Scientist: The binder covers a patch of strands and loops on an OB-fold protein from Klebsiella. It is a 70-residue helical minibinder.

The target sequence is: LRMNMMISYQELVRTFPSSLSEFSAQEIFDAYSANTVAADKQFKGKWLIISGKVGDINTDITNSAYVAFSVDDSFNSPQASFIESEEDKLANLRQGQYVKAICIGNGDIAKTPMLKNCTLVE

The starting binder is: ESEVKRRVKRIFNQLFMSVFYAKSKKDAKRAVENAAREIEAVIKAGIDELGGDFSVEEVYKLLKRIYDSL

Backbone model:
């Protein structure tokens, strides 16, 4: 039997981005700082758009490309892990550049928001 | 923002990703220990460049919180 091809959730989300809630990296950071249980209910496992300034980009050190978003004077910036096909786009980003990404919330490490399966919107 | 603070932030970013993808708790704890050594070296080398915007206490607290969360 041939299984029906399911549209990947990420492809569906990219097709209809106006239906996603958008949060700044600062808003997500603040939510986790205030109450990780409440923040998980709001973000964890949810597709969302995260926006903010790029604080750090790494495409070469791990098996995944990531962007760390700038937030106010904090060492625990939100971390967004990108899918492999987005690596070339990440290589063109610069610190301080404003970006939007479609991601899945993935909880926190020590109140630091983690996001996964990210793709760039702009 | 001071160069020391920028370098320490980068080490933390790499640490969060190492912990996120770690295959075991032992590997994640080792990543924290390695990051702590790197951060201490950066702070030592830049001790004269620490600005008022740099808190060694906050750095230590964050390392401990990450370690204790594993």
């Amino acid at each position: 039997l041939r299984m029906n091809m399911m549209i990947s959730y990420q492809e569906l989300v990219r097709t209809f981005p106006s239906s996603l809630s958008e949060f700044s990296a600062q808003e997500i950071f603040d939510a986790y700082s205030a109450n990780t249980v409440a923040a998980d209910k709001q973000f964890k496992g949810k597709w969302l758009i995260i926006s903010g300034k790029v604080g750090d980009i790494n495409t070469d050190i791990t098996n995944s490309a990531y962007v760390a978003f700038s937030v106010d004077d904090s060492f625990n910036s939100p971390q967004a892990s990108f899918i492999e096909s987005e690596e070339d786009k990440l290589a063109n980003l610069r610190q301080g550049q404003y970006v939007k990404a479609i991601c899945i919330g993935n909880g926190d490490i020590a109140k630091t928001p983690m996001l996964k399966n990210c793709t760039l919107v702009e | 923002e001071s160069e020391v603070k920028r370098r320490v932030k980068r080490i933390f970013n790499q640490l969060f990703m190492s912990v996120f993808y770690a295959k075991s708790k032992k590997d994640a704890k080792r990543a924290v220990e390695n990051a702590a050594r790197e951060i201490e070296a950066v702070i030592k080398a830049g001790i004269d460049e620490l600005g008022g915007d740099f808190s060694v206490e906050e750095v230590y607290k964050l390392l401990k919180r990450i370690y204790d969360s594993l």

How do they meet?

Colleague: Binder helix 1 lies across target strand residues including D56, Y66, Q79 and I109. Helices 1 and 3 also gather around F75, on a target loop. The structures and all effects on binding are a model's predictions, with no experiment behind them.

Scientist: With the start as the running best, what does L62->P in helix 3 do?

Colleague: Computed binding goes down sharply. The leucine rests against target F75 and N76, and the mutant has no reliable placement. Proline lacks the backbone NH a helix needs, so it probably distorts helix 3.

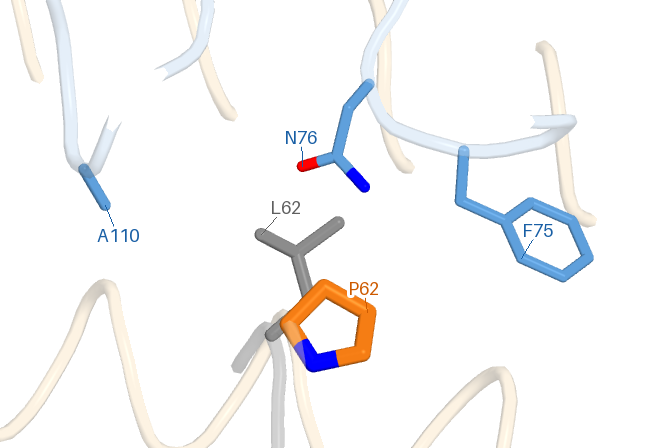
Binder change L62->P, with the old side chain gray, the new one orange, and target F75, N76 and A110 blue. Dashes in these pictures mark polar contacts in a single prediction; the discussion ignores those that don't recur across predictions.

Scientist: And L62->Y?

Colleague: It is predicted to be very harmful, leaving no settled complex. Tyrosine's rigid ring may not fit where leucine meets the target loop.

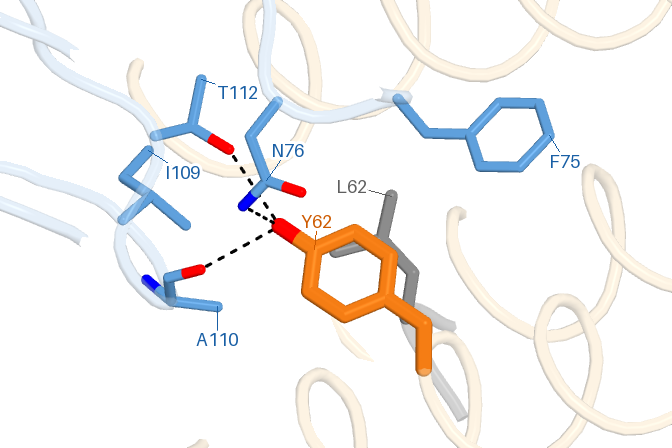
Binder change L62->Y beside target F75, N76 and I109.

Scientist: What about K5->E and Y21->W in helix 1, with R65->L in helix 3?

Colleague: Together they are predicted to be harmless, but bring no gain and are not kept. Binder position 5 loosens against target F75, while position 65 stays peripheral. Binder W21 hydrogen-bonds to target D60, where tyrosine bonds to S64 and S81. Gains and losses may cancel.

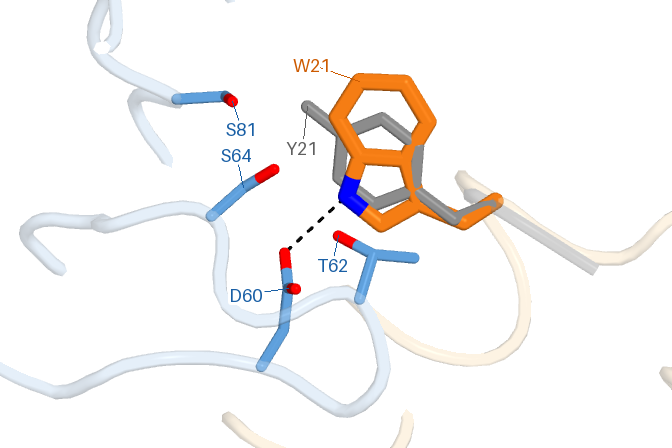
Binder change Y21->W with target D60, T62, S64 and S81.

Scientist: Suppose N13->L in helix 1 comes with L62->M and R65->K?

Colleague: Computed binding goes far down, and the binder's position becomes uncertain. Leucine cannot make the hydrogen bonds that the binder's N13 side chain offers target D56 and Q79. That may matter, though the three changes cannot be separated.

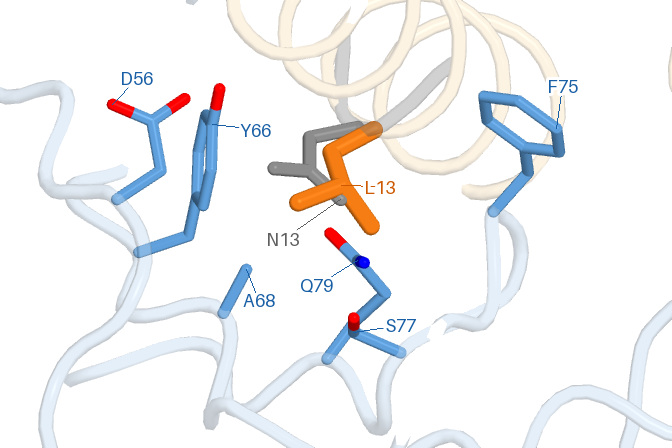
Binder change N13->L, laid onto the earlier pose, near target D56, Y66 and Q79.

Scientist: How does L62->F fare?

Colleague: It is predicted to be very harmful, with no dependable pose. Phenylalanine lacks tyrosine's hydroxyl, so the ring itself seems to be the trouble beside target F75 and N76.

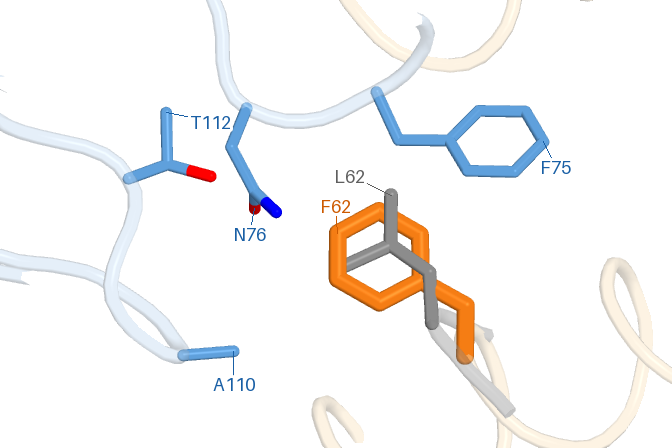
Binder change L62->F beside target F75, N76 and A110.

Scientist: What happens with F16->T, in helix 1?

Colleague: Computed binding goes down. Binder F16 lies against target N76, Q79, I109 and T112. Threonine keeps most of these and touches M114, but loses N76, and binder N13 loses its hydrogen bond to target D56. A short, branched side chain may fill this site poorly.

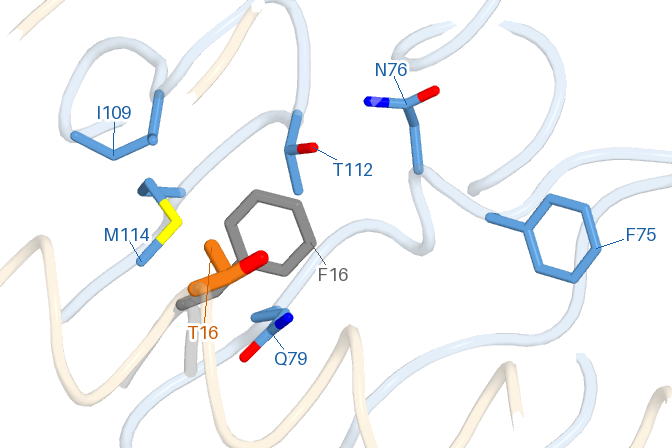
Binder change F16->T among target N76, Q79, I109 and T112.

Scientist: And F54->L in the loop before helix 3, with E58->S and R65->E in that helix?

Colleague: The set is predicted to be very harmful, and no clear binding arrangement emerges. Binder F54 and E58 both help enclose target F75, so smaller residues may leave it exposed, but no single change can be blamed.

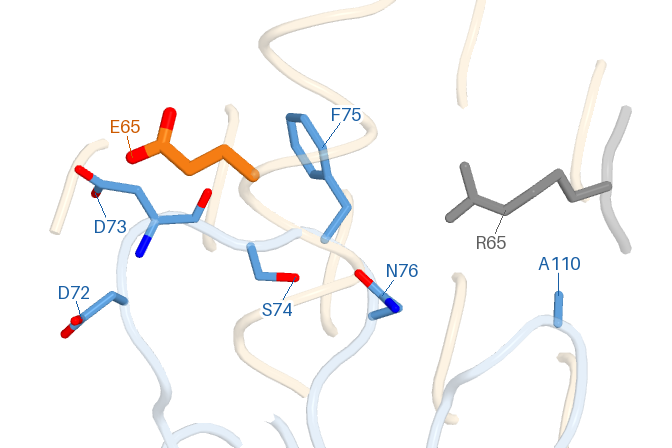
Binder change R65->E, laid onto the earlier pose, near target D73, N76 and A110.

Scientist: Take F16->Q, with N34->D in helix 2 and G52->P in a loop.

Colleague: Computed binding goes down steeply, without a trustworthy pose. Of these binder positions, only 16 has steady target contact. Glutamine may lose the ring's packing against target I109, or the other changes may disturb the binder's fold.

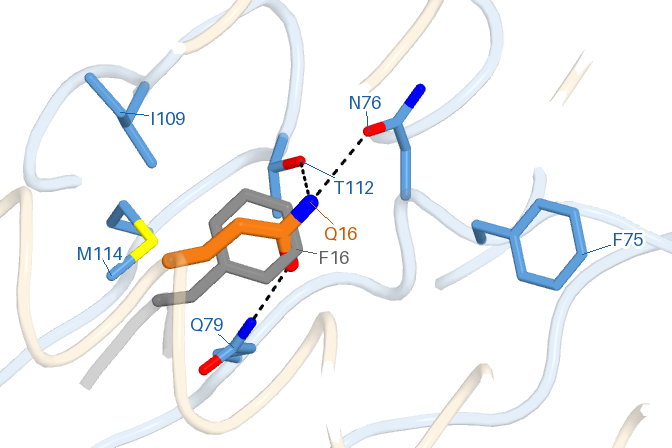
Binder change F16->Q among target N76, Q79, I109 and T112.

Scientist: What does F20->D do, further along helix 1?

Colleague: It is predicted to be very harmful. The phenylalanine covers target N106, I109 and M114, whereas the mutant cannot be placed reliably. Burying a carboxylate against that largely nonpolar patch is probably costly.

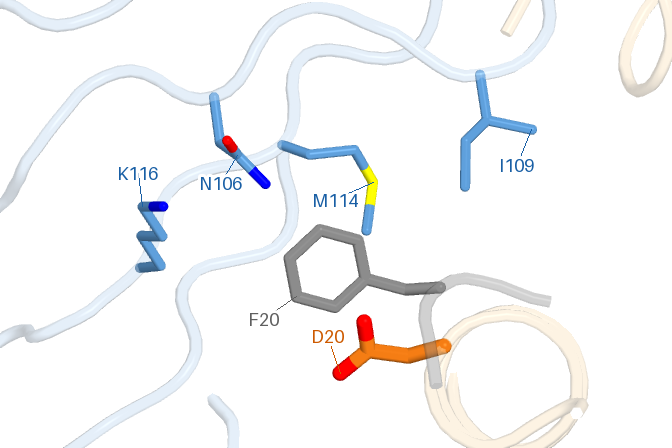
Binder change F20->D, laid onto the earlier pose, near target N106, I109 and M114.

Scientist: How about L62->H?

Colleague: Computed binding goes down. Histidine still touches target F75 and forms a hydrogen bond to N76, but binder F16 loses contact with that asparagine. The new bond apparently does not pay for accommodating a ring.

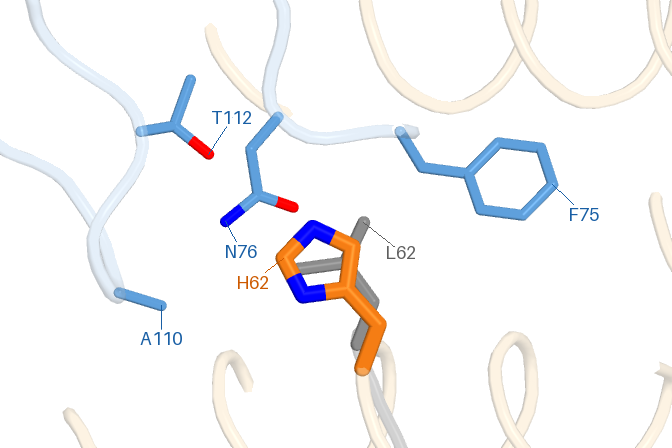
Binder change L62->H beside target F75 and N76.

Scientist: And K5->P, early in helix 1?

Colleague: That mutant sends computed binding far down. Binder K5 leans on target F75, and with proline the complex is poorly defined. Since glutamate is tolerated here in a combined mutant, helix disruption seems a likelier cause than the missing lysine.

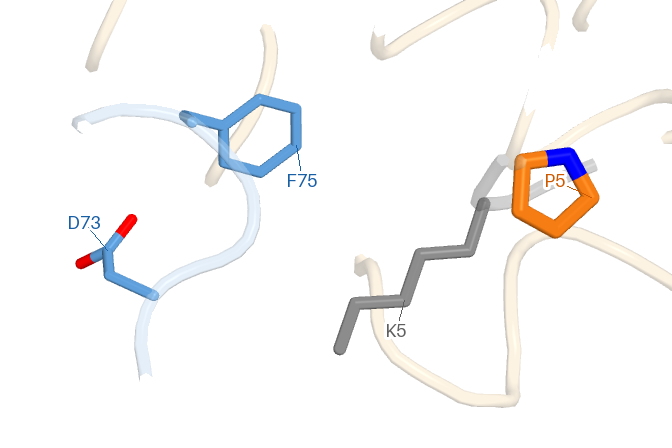
Binder change K5->P with target D73 and F75.

Scientist: What comes of L62->Q?

Colleague: It is predicted to be harmless, and the running best stays as it is. Glutamine replaces leucine's packing with hydrogen bonds to target N76 and the backbone of F75. This suggests the position accepts polarity when the side chain is flexible and has no ring.

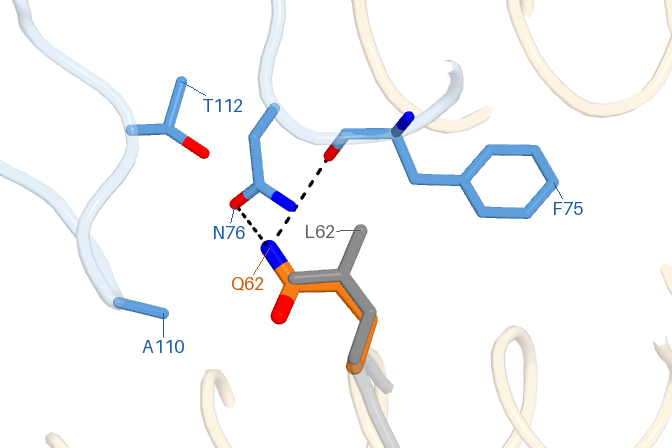
Binder change L62->Q beside target F75 and N76.

Scientist: What about F16->E?

Colleague: Computed binding goes down a long way, and no convincing pose remains. Replacing the ring probably puts a poorly compensated negative charge against target I109 and T112.

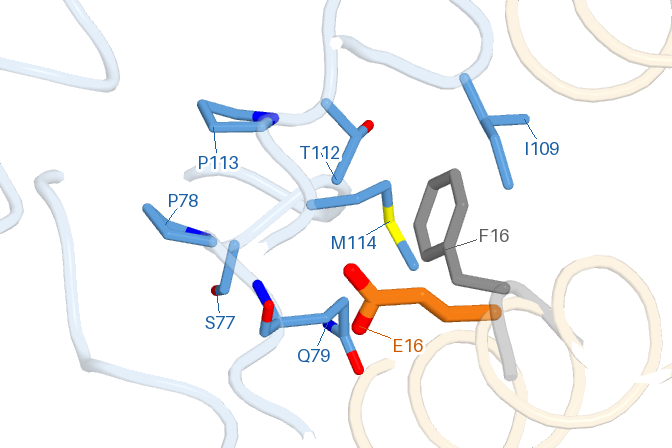
Binder change F16->E, laid onto the earlier pose, near target Q79, I109 and T112.

Scientist: And Y21->N, near the end of helix 1?

Colleague: It is predicted to be helpful, and this mutant becomes the running best. Asparagine keeps the hydrogen bond to target S64 while giving up the one to S81, and binder I66 gains contact with target I109. The smaller residue may let the binder settle differently, though the contacts do not clearly explain the gain.

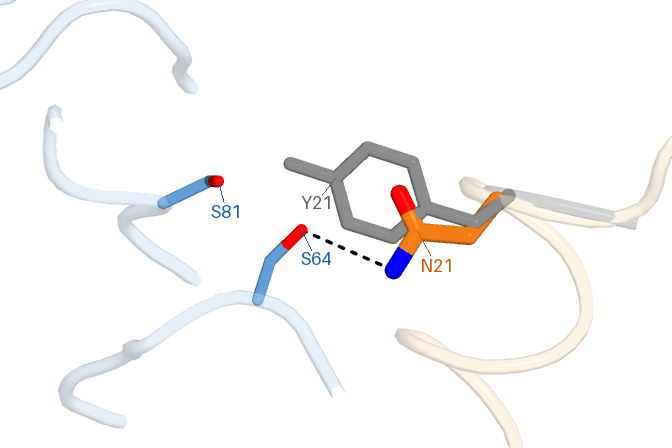
Binder change Y21->N with target S64 and S81.

Scientist: On that background, what does F16->R do?

Colleague: Computed binding goes up, so R16 joins N21 in the running best. Arginine preserves the packing against target I109, T112 and M114, and adds hydrogen bonds to Q79, T112 and the F75 backbone. Its long stem seems to stand in for the ring while its tip reaches polar partners that shorter side chains may miss.

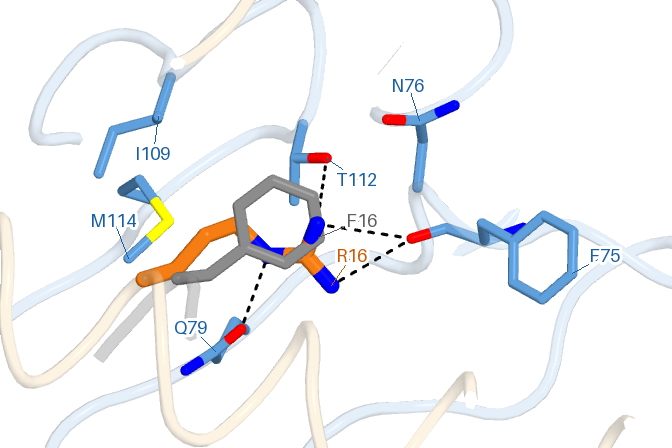
Binder change F16->R among target F75, Q79, I109, T112 and M114.

Scientist: Now consider M17->W in helix 1, with N21->Y and E58->A.

Colleague: That combination is predicted to be very harmful. Binder M17 sits against target S64, Y66 and Q79, while tryptophan spreads to D60, S81 and M114. Binder Y21 bonds to target D60, and binder position 58 has no steady contact either way. Meanwhile binder R10 and N13 lose their hold on target D56, so the added bulk may shift the helix.

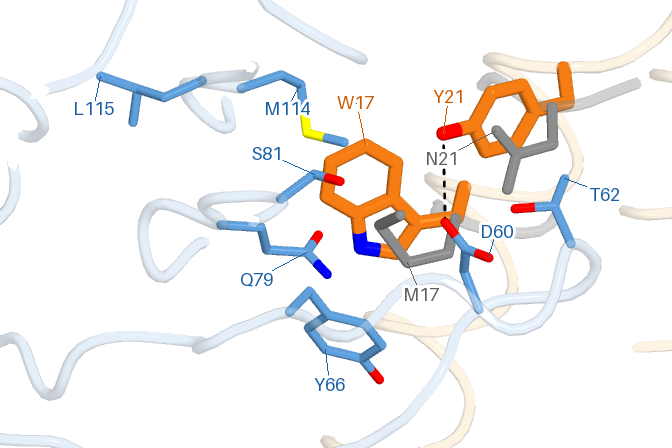
Binder changes M17->W and N21->Y with target D60, T62, Y66 and Q79.

Scientist: What if M17->W and N21->Y come with R16->F instead?

Colleague: Computed binding holds about level, and the running best is unchanged. Binder F16 gives up arginine's hydrogen bonds but packs in the same site, and Y21 again reaches target D60. Binder W17 and N13 now both hydrogen-bond to target Q79. Tryptophan may fit better beside phenylalanine, although this mutant also differs from the previous one in retaining binder E58.

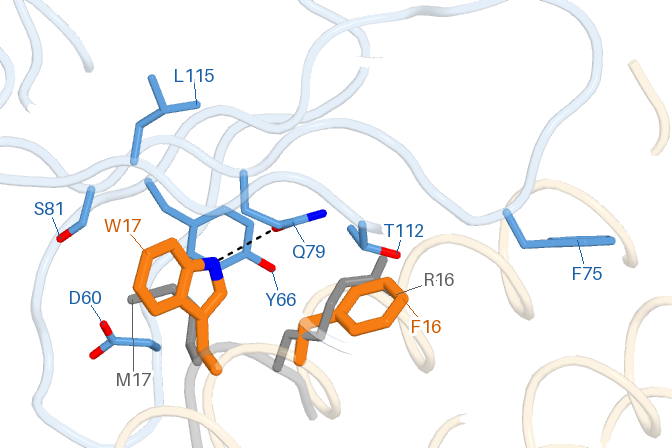
Binder changes R16->F and M17->W with target Y66, F75, Q79 and T112.

Scientist: And M17->W alone?

Colleague: It is predicted to be very harmful. Tryptophan again touches more of the target than methionine does, but binder K9 loses its salt bridge to target D73, and binder R10 leaves target D56. Both unfavorable tryptophan mutants carry binder R16, suggesting that these large neighbors compete around target Q79.

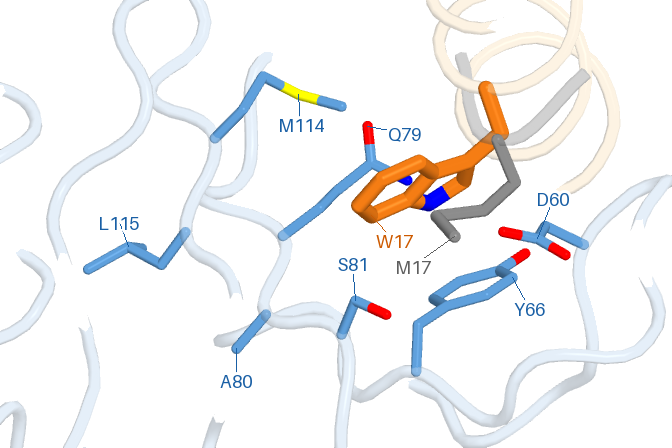
Binder change M17->W among target D60, Y66, Q79, S81 and M114.

Scientist: What do K9->R, N13->G and F20->I do together, all in helix 1?

Colleague: Computed binding goes up, and all three enter the running best. Binder position 9 trades a salt bridge with target D73 for one with D56, still touching F75. Binder G13 loses asparagine's bond to target D56 but keeps the backbone bond to Q79. Binder I20 rests on target I109, whereas phenylalanine in the preceding design touches target K116. Glycine may make room for arginine to reach the aspartate, but no change is isolated.

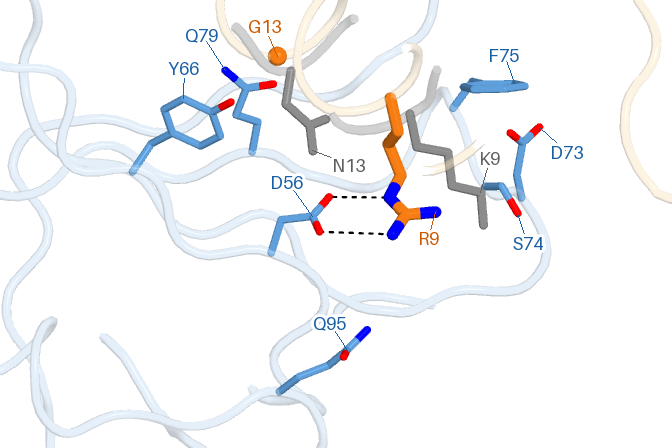
Binder changes K9->R and N13->G with target D56, D73, F75 and Q79.

Scientist: Which design is best overall?

Colleague: That mutant, which carries K9->R, N13->G, F16->R, F20->I and Y21->N. Its computed binding is far above the starting design's, and its interface is confidently predicted.

Its sequence is: ESEVKRRVRRIFGQLRMSVINAKSKKDAKRAVENAAREIEAVIKAGIDELGGDFSVEEVYKLLKRIYDSL

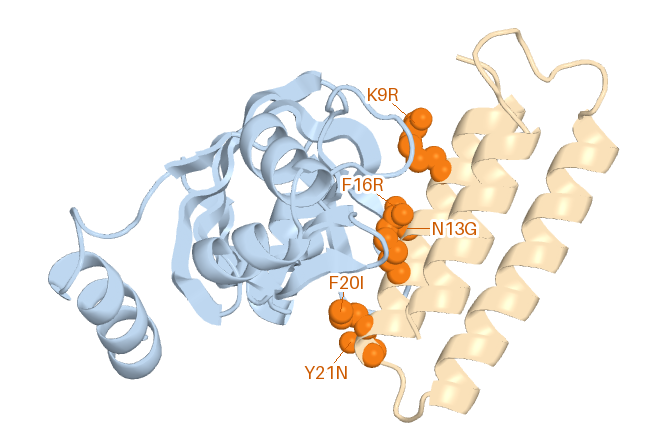
The final complex, with the target pale blue, the binder pale orange and side chains that differ from the start as orange spheres.

Scientist: So what does this target want from a binder?

Colleague: The predictions favor a largely nonpolar cradle for target F75, made by binder V8, F12, F54 and V59, with K5 and R9 alongside. They also favor aliphatic side chains against target I109, supplied by binder V19, I20 and I66. Between these patches, binder position 16 does best with arginine, which both packs and donates hydrogen bonds.

Elsewhere on the binder, they favor flexible methionine at 17, small polar asparagine at 21, and leucine or glutamine at 62. Binder R9, paired with target D56, is favored as part of a set with binder G13 and I20.

They argue against proline at binder positions 5 and 62, rings at 62, acidic residues at 16 or 20, threonine at 16, and tryptophan at 17 beside R16. A side chain that touches more of the target can still lower predicted binding when its neighbors lose their own contacts.